The target, a bacterial integrase catalytic domain-containing protein: MNHFKGKQFQQDVIIVAVGYYLRYNLSYREVQEILYDRGINVSHTMIYRWVQEYGKLLYQIWKKKNKKSFYSWKMDETYIKIKGKWHYLYRAIDADGLTLDIWLRKKRDTQAAYAFLKRLVKQFDEPKVVVTDKAPSITSAFKKLKESAFIKGQNIVPLNT

The starting design, an 85-residue minibinder: GGLSKFLKEEKEMIKEYYSTSPKELTEAAFSMIEESKSEKELKADVKSIIAVAKLLGMSKKDMPDFLKNVYAKAKERLAYLRSVQ

Predicted complex (target, then binder):
């Protein structure tokens, strides 16, 4: 009875926090800041403790299930406030809705998009299709990657908005 | 407001990584136990495995068989670790 109140909420926070840390190559402080922007006040020390307690097995589960998606990615950019300064949170999502990677950047430009995409391609291989609502900077970044022969080819499709 | 909605949405996106049958969780637990390199580490690993099963909401129906399998695997690993000392 009482053990089911706040318990599900805490378990959900743990899963999200540990998942962000293990999956998206974020520091404990970066995870804290992302969650804080979303109204979740959890210290980076507590996130560290959760990762120590739960992270080893959760990582093994992730490692077995993390098949690369070669067909399509969706690219998402979210604007969040950290310590009074606005940042851009880049997120790549595969066709099944699974988040591939997240990256925080202070600048919204082709260089930021290029770095993020280069990391994605290195980790997950190049996709056949990329869908984005931020097409100009993403399109420029893919063109730069293609010119450098880092990727062979892909189709970029703007989202209908 | 909207905290529960955010967690639900993010959990569903991340849960694809952690959506696990009892069989899959057992296999992952076995992999973790096989990597334990000392009696102390093995003990901590088993404790962590149980904590994760609870975190992921393993049913009361499935928990007894899961624990039986984990403890059996840990006993095998313990015997191995003692044999190579």
């Amino acid at each position: 009875m009482n053990h089911f109140k706040g318990k599900q909420f805490q378990q959900d926070v743990i899963i999200v926090a540990v998942g962000y840390y293990l999956r998206y190559n974020l520091s404990y402080r970066e995870v804290q800041e992302i969650l804080y922007d979303r109204g979740i006040n959890v210290s980076h020390t507590m996130i560290y403790r959760w990762v120590q307690e739960y992270g080893k097995l959760l990582y093994q589960i992730w490692k077995k299930k993390n098949k690369k998606s070669f067909y399509s990615w969706k690219m998402d950019e979210t604007y969040i406030k950290i310590k009074g300064k606005w940042h851009y949170l880049y997120r790549a999502i595969d066709a099944d809705g699974l988040t591939l990677d997240i990256w925080l950047r202070k600048k919204r430009d082709t260089q930021a998009a290029y770095a993020f995409l280069k990391r994605l391609v290195k980790q997950f291989d190049e996709p056949k299709v990329v869908v984005t609502d931020k097409a100009p900077s993403i399109t420029s970044a893919f063109k730069k990657l293609k010119e450098s022969a880092f990727i062979k080819g892909q189709n970029i499709v703007p989202l209908n908005t | 407001g909207g905290l529960s909605k955010f967690l639900k949405e993010e959990k569903e996106m991340i849960k694809e990584y952690y959506s696990t049958s009892p069989k899959e969780l057992t296999e992952a637990a076995f992999s973790m136990i096989e990597e334990s390199k000392s009696e102390k580490e093995l003990k901590a690993d088993v404790k962590s495995i149980i904590a994760v099963a609870k975190l992921l909401g393993m049913s009361k129906k499935d928990m007894p068989d899961f624990l039986k399998n984990v403890y059996a695997k840990a006993k095998e690993r313990l015997a191995y670790l003692r044999s190579v000392q």

The site is mostly helical. The binder's opening loop and first helix lie against target F9, V16, Y20 and I40. Its second and third helices cover target Y54, L57, L58 and I61, a hydrophobic patch bordered by K56, K64 and K65. All structures and effects described here are computed predictions, untested by experiment. Each mutant is made from, and compared with, the best design so far, called the reference.

## Mutant 1

The swaps are F to Q at position 6, L to N at 7, E to Y at 16 and A to I at 29. Binder loop residues F6 and L7 meet target I40 and its neighbours, while E16 touches target L98 and A29 grazes target L57.

The interface is predicted to weaken, so the reference stands. The binder shifts, and although positions 16 and 29 find target K74 and L57, neither loop amide holds a contact. Losing hydrophobic cover there is a plausible cause.

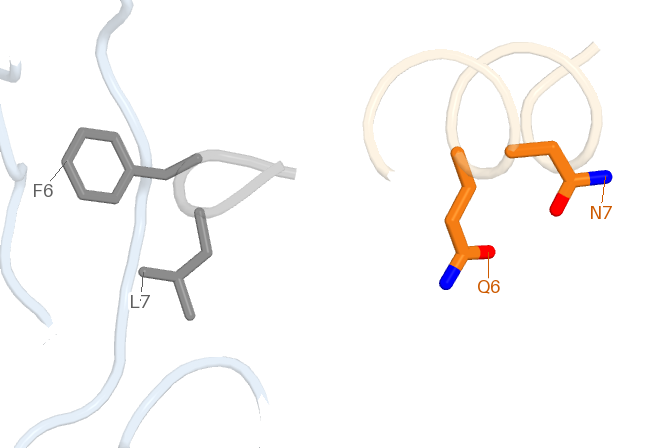
L to N at 7 and F to Q at 6, with old side chains gray and new ones orange; target residues, blue elsewhere, are too distant to draw. Here and below, any dashes link polar atoms that lie close in one sampled model; the text follows the consensus of the predictions, so the two can differ.

## Mutant 2

This mutant combines Y to I at position 17, Y to R at 18, E to L at 27 and A to L at 29. In helix 1, Y17 contacts target R23, W62, L98 and T99, and Y18 contacts target I15, G19 and L58. Positions 27 and 29 skim target K64 and L57.

The set improves predicted binding and becomes the reference. I17 settles against target I15, L58, I61 and W62, and R18 forms a salt bridge with target D12. The leucines remain peripheral, which points toward helix 1 without proving it responsible.

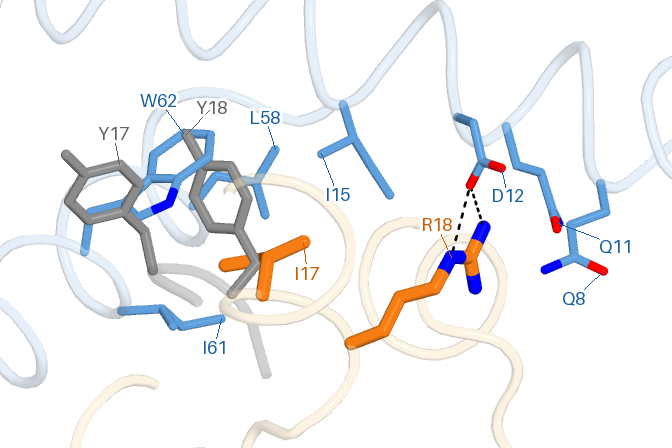
Y to I at 17 and Y to R at 18, with target D12, I15, L58 and W62.

## Mutant 3

The swap is T to M at position 20, in the loop after helix 1, where threonine rests on target I61.

Predicted affinity is far lower, and the swap is dropped. Methionine still touches I61, but binder E24 loses its salt bridge to target K65. The longer side chain may disturb the entry into helix 2.

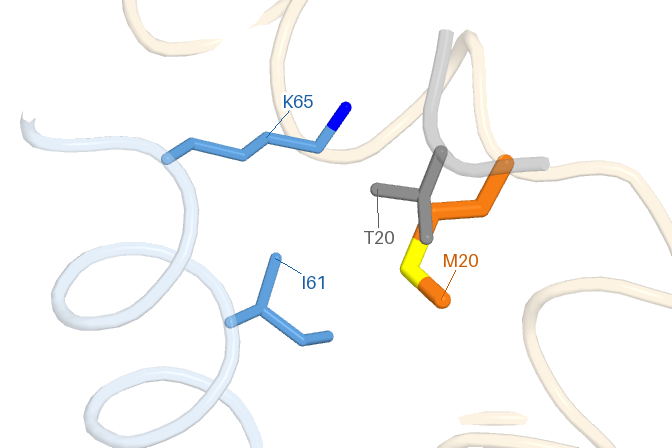
T to M at 20, with target I61 and K65.

## Mutant 4

I to Y at position 17 restores the starting residue where isoleucine touches target I15, L58, I61 and W62.

The outcome is a gain in modelled binding, giving a new reference. Tyrosine sits differently than at the start, lying against target I15, L58 and I61 and hydrogen bonding to the L58 backbone. It probably benefits from combining a nonpolar ring with a hydroxyl anchor.

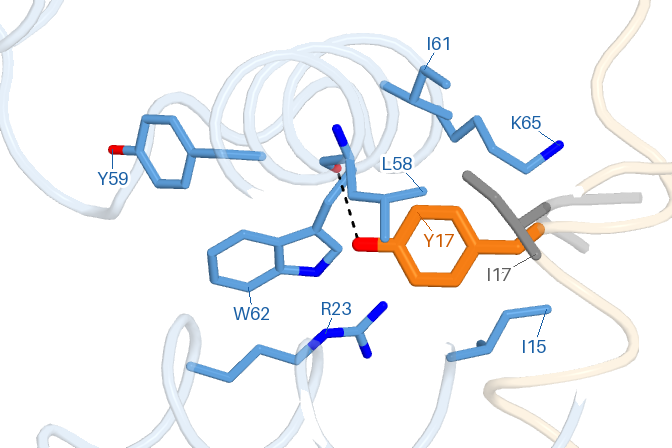
I to Y at 17, with target I15, L58, I61 and W62.

## Mutant 5

L to A at position 29 trims a helix 2 residue that only brushes target L57.

The computed interface is about as strong as before, and leucine stays. Alanine brushes the same residue, suggesting that side-chain size matters little here.

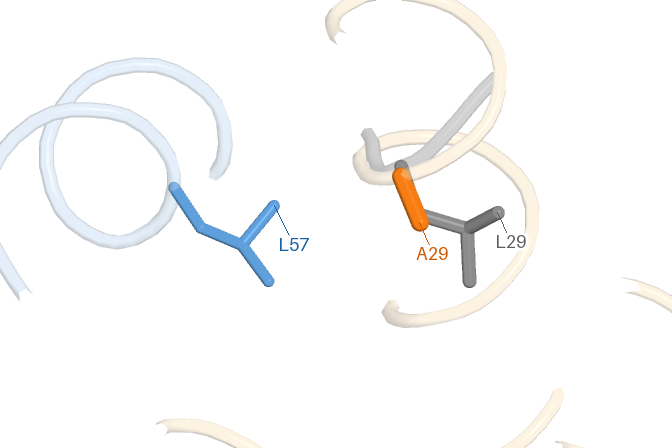
L to A at 29, with target L57.

## Mutant 6

M to W at position 32 enlarges a helix 2 residue lying across target K56 and L57.

The swap impairs predicted binding and is discarded. Tryptophan keeps those partners, but binder E41 and D45 lose their salt bridges to target K56. The rigid ring may obstruct pairing that flexible methionine allows.

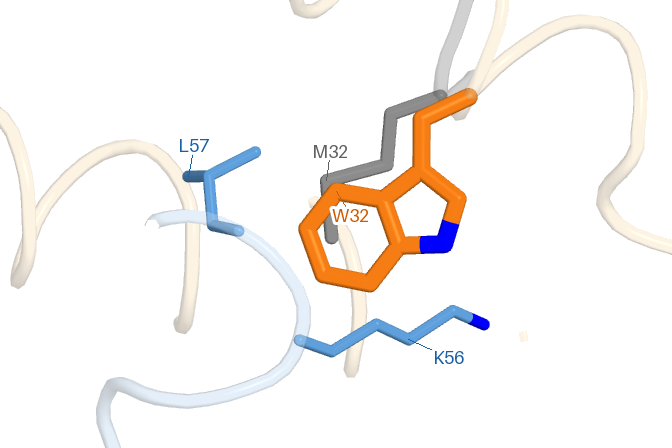
M to W at 32, with target K56 and L57.

## Mutant 7

The swaps are R to H at position 18, L to P at 25, E to K at 41 and L to V at 56. R18 and E41 pair with target D12 and K56, L25 covers target L57 and I61, and L56 touches target I15.

Expected affinity is far lower, and the reference stands. The mutant cannot be placed reliably, so its contacts are unknown. Proline may disrupt helix 2, and the new lysine may repel target K56.

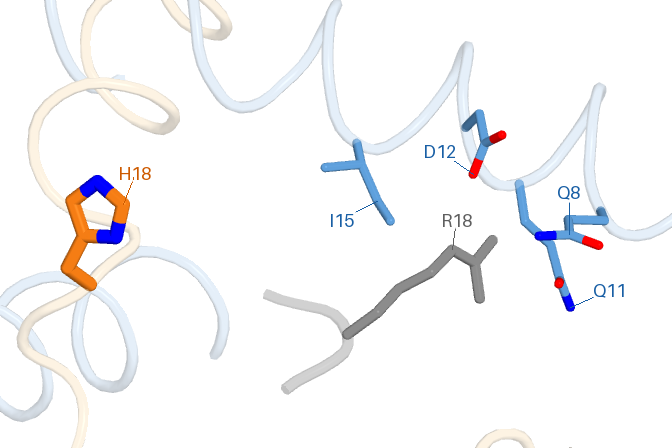
R to H at 18, overlaid on the reference pose, with target D12 and I15.

## Mutant 8

L to T at position 7 accompanies L to E at 27 and S to D at 31. In the reference, L7 touches target R38, while L27 grazes target K64 and S31 hydrogen bonds to it.

The result is a predicted gain in binding, and all three swaps are carried forward. D31 forms a salt bridge with target K64, E27 lies against that lysine, and T7 scarcely reaches target R38. Acidic groups around a positive charge offer a likely explanation, though no swap is tested alone.

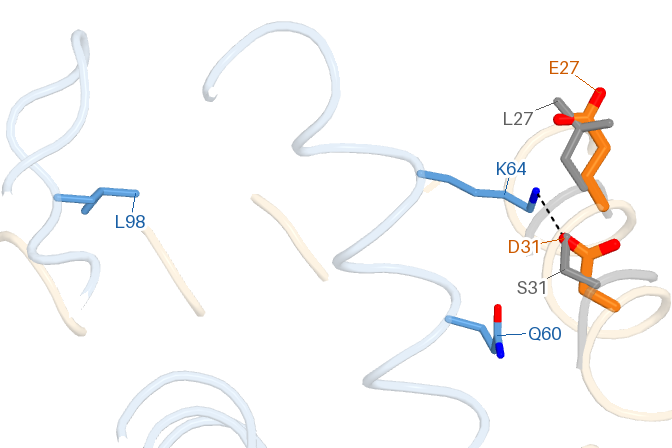
S to D at 31 and L to E at 27, with target Q60 and K64.

## Mutant 9

The swaps are M to W at position 13, Y to A at 17, R to K at 18 and A to L at 28. M13 touches target V16, G19 and R23; Y17 bonds to the target L58 backbone; R18 pairs with target D12; and A28 fits against target Q60, I61 and K64.

The modelled interface weakens, and nothing is kept. W13 spreads to target Y20, Y24 and W62, and K18 preserves the salt bridge. However, A17 gives up target L58 and I61, and L28 retains only I61. These losses may outweigh the added aromatic surface.

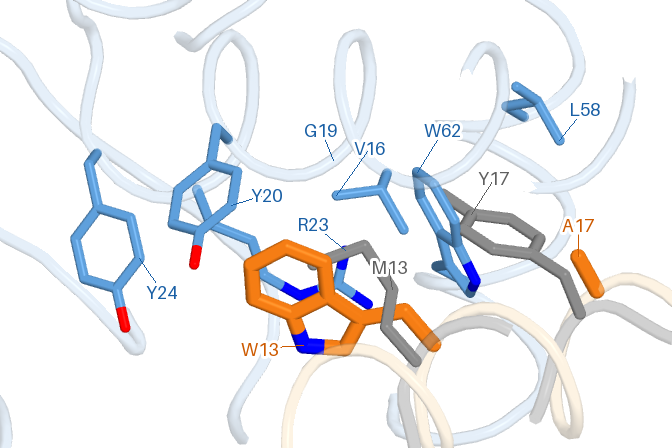
M to W at 13 and Y to A at 17, with target Y20, R23, L58 and W62.

## Mutant 10

This mutant carries T to K at position 7, Y to M at 17, E to D at 24 and L to F at 55. T7 skims target R38, Y17 bonds to target L58, E24 pairs with target K65, and L55 nestles among target Q11, I14, I15 and Y54.

The set sharply impairs predicted binding and is dropped. Most partners remain, but methionine cannot supply tyrosine's hydrogen bond, and K7 lies against the like-charged target R38. Either could contribute, as could the shorter acid at 24 or extra bulk at 55.

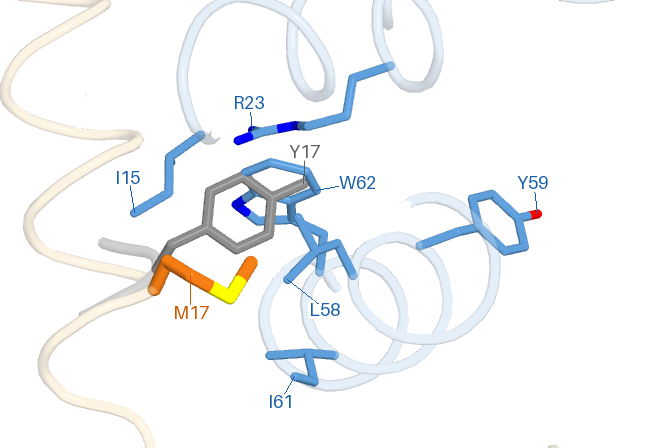
Y to M at 17, with target I15, L58, I61 and W62.

## Mutant 11

Helix 2 receives E to I at position 27, L to V at 29 and E to D at 35. The old residues touch target K64, L57 and, marginally, Q60, respectively.

Computed affinity is similar, so the reference is unchanged. Each replacement keeps its predecessor's contact, suggesting tolerant positions at the rim.

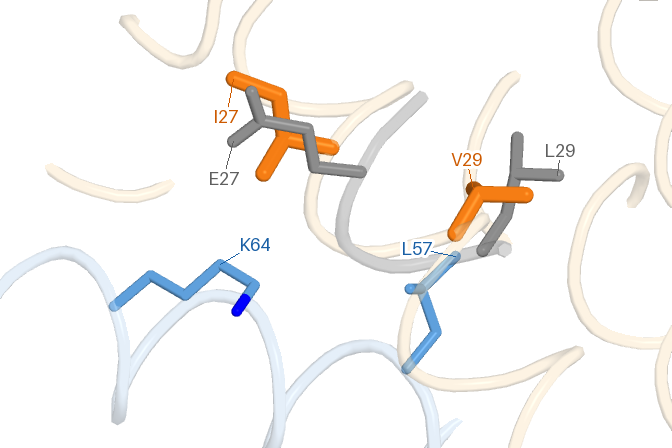
L to V at 29 and E to I at 27, with target L57 and K64.

## Mutant 12

The swaps are M to H at position 13, E to Y at both 27 and 41, and S to N at 48. M13 covers target V16, G19 and R23, the glutamates meet target K64 and K56, and S48 hydrogen bonds to the target E53 backbone.

The outcome is a large loss of predicted binding, and the set is rejected. No dependable bound arrangement emerges, so contacts cannot explain it. Removing the acid that pairs with target K56 is one possible cause.

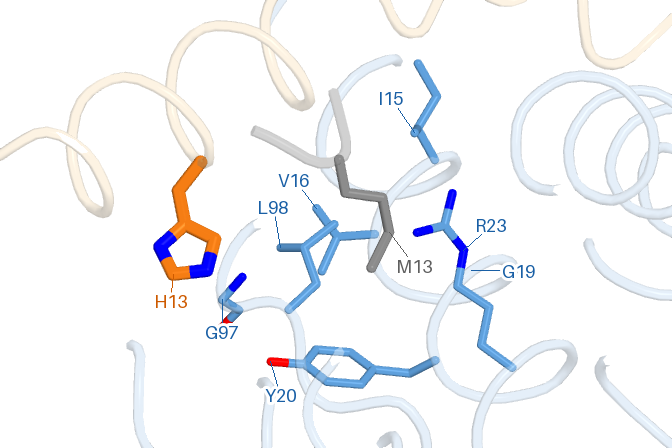
M to H at 13, overlaid on the reference pose, with target V16, G19 and R23.

## Mutant 13

K to Y at position 5 joins F to Y at 6 and M to D at 13. K5 and F6 share target F9 and I40, with F6 also reaching target D12, V13 and V16. M13 spans target V16, G19 and R23.

The interface is expected to become much weaker, and the reference stands. Y5 keeps its partners, but Y6 leaves target F9 and I40 and bonds to the V13 backbone. D13 trades its packing for a salt bridge to target R23, which binder E16 loses. The new polar contacts apparently fail to repay the lost hydrophobic ones.

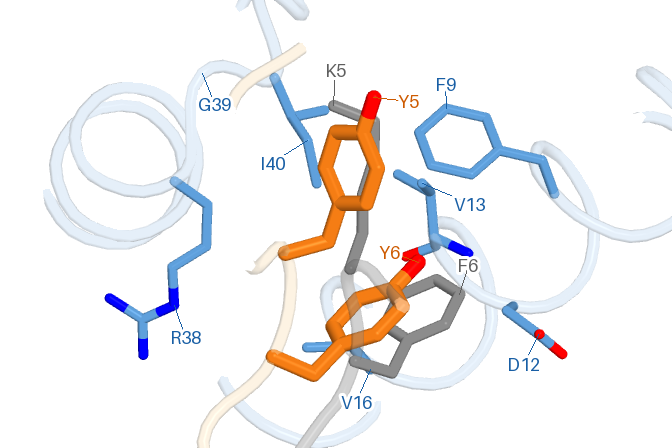
F to Y at 6 and K to Y at 5, with target F9, V13 and I40.

## Mutant 14

The swaps are L to W at position 3, E to W at 10, A to R at 28 and S to Y at 48. L3 has no stable partner, E10 bonds to target Y20 and R38, A28 abuts target Q60, I61 and K64, and S48 bonds to target E53.

Together they greatly impair modelled binding and are discarded. W3 makes only glancing contact, and Y48 moves its hydrogen bond to the target L57 backbone. W10 packs more widely but forfeits the salt bridge to target R38, while R28 brings positive charge near target K64. Poorer charge matching probably contributes.

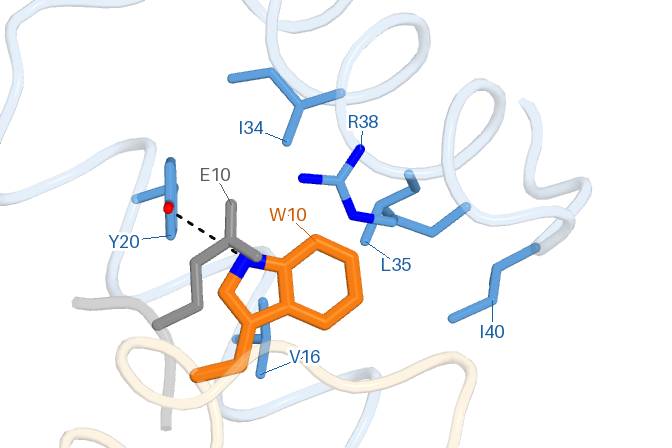
E to W at 10, with target V16, Y20, R38 and I40.

## Mutant 15

V to W at position 52 alters a helix 3 residue seated on target Y54 and L57.

Predicted affinity is far lower, so valine stays. Tryptophan additionally reaches target I15 and L58, but binder R18 leaves I15, and binder F6 and E16 also lose contacts. The large ring seems to wedge into an already filled space.

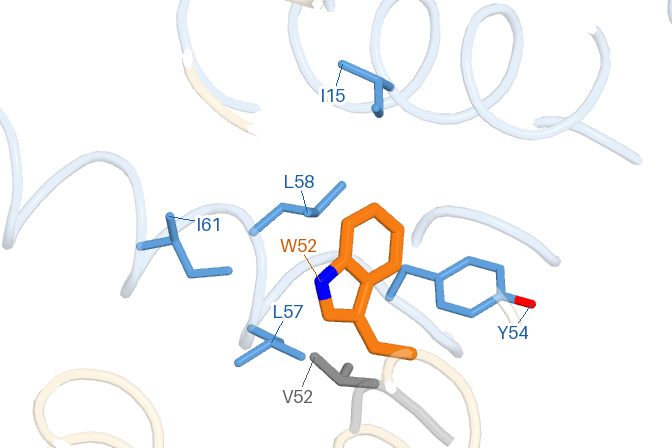
V to W at 52, with target I15, Y54, L57 and L58.

## Mutant 16

This mutant has T to I at position 7, E to A at 10, E to H at 12 and E to D at 41. T7 grazes target R38 and E12 has no lasting contact, while E10 and E41 form salt bridges with target R38 and K56.

The outcome is a large computed loss of binding, and nothing is retained. A10 touches only target V16, the other replacements hold no contact, and the opening loop changes partners. The missing salt bridges are likely causes, with aspartate apparently too short to reach target K56.

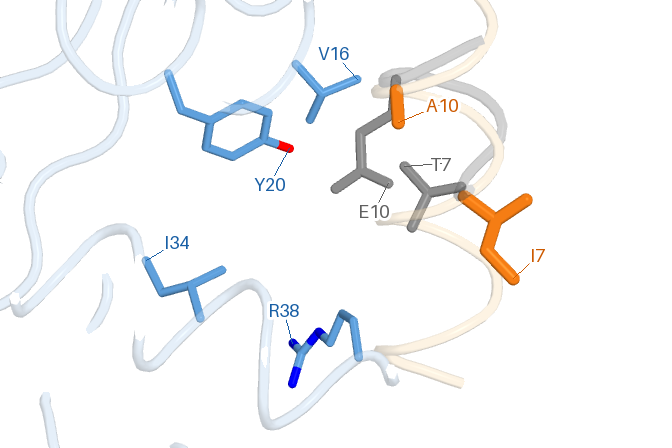
E to A at 10 and T to I at 7, with target V16, Y20 and R38.

## Mutant 17

The swaps are M to Y at position 13, R to K at 18, S to N at 48 and A to N at 51. M13 touches target V16, G19 and R23, and R18 pairs with target D12. S48 bonds to target E53, and A51 rests on target E53 and Y54.

The interface is predicted to weaken greatly, and the set is dropped. K18 keeps the salt bridge and Y13 exchanges target V16 for I15, while both asparagines hardly reach the target. Helix 3 may need small residues here to sit close.

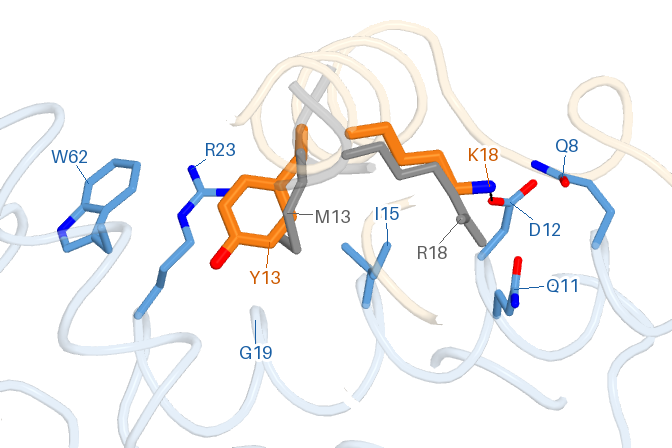
M to Y at 13 and R to K at 18, with target D12, I15, G19 and R23.

## What the target wants

The best design is mutant 8, which builds on mutants 2 and 4 and is predicted to bind far better than the start.

Its sequence: GGLSKFTKEEKEMIKEYRSTSPKELTEALFDMIEESKSEKELKADVKSIIAVAKLLGMSKKDMPDFLKNVYAKAKERLAYLRSVQ

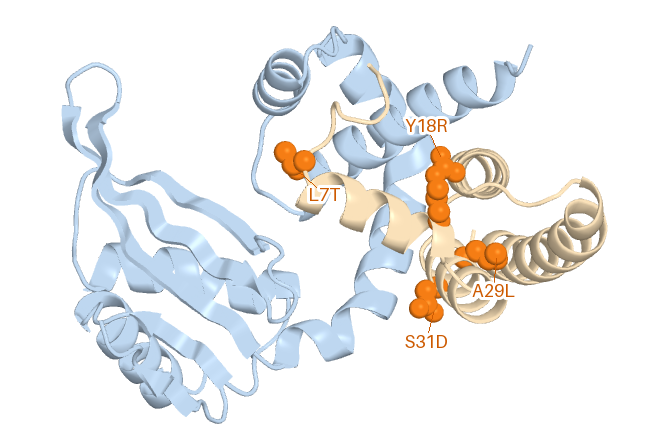
The final complex, with the target pale blue, the binder pale orange and side chains that differ from the start as orange spheres.

The predictions favor a closely fitted hydrophobic centre. The clearest evidence from single swaps supports binder Y17, with its hydrogen bond to the target L58 backbone, along with compact T20 and V52 and flexible M32. Binder F6, M13, L25 and L55 supply further nonpolar packing, and small A28, S48 and A51 appear to let the helices approach, though these are changed only in combination.

Around that centre, the predictions favor complementary charges: binder E10 for target R38, E24 for K65, D31 for K64, E41 and D45 for K56, and a basic residue at 18 for D12. Binder positions 27, 29 and 35 appear tolerant. The changes to avoid are large rings at 32 or 52, polar replacements at 6, proline within helix 2, and swaps that remove or shorten the paired acids or put positive charge beside the target's lysines. A side chain that touches more of the target can still lower predicted affinity if it displaces its neighbours.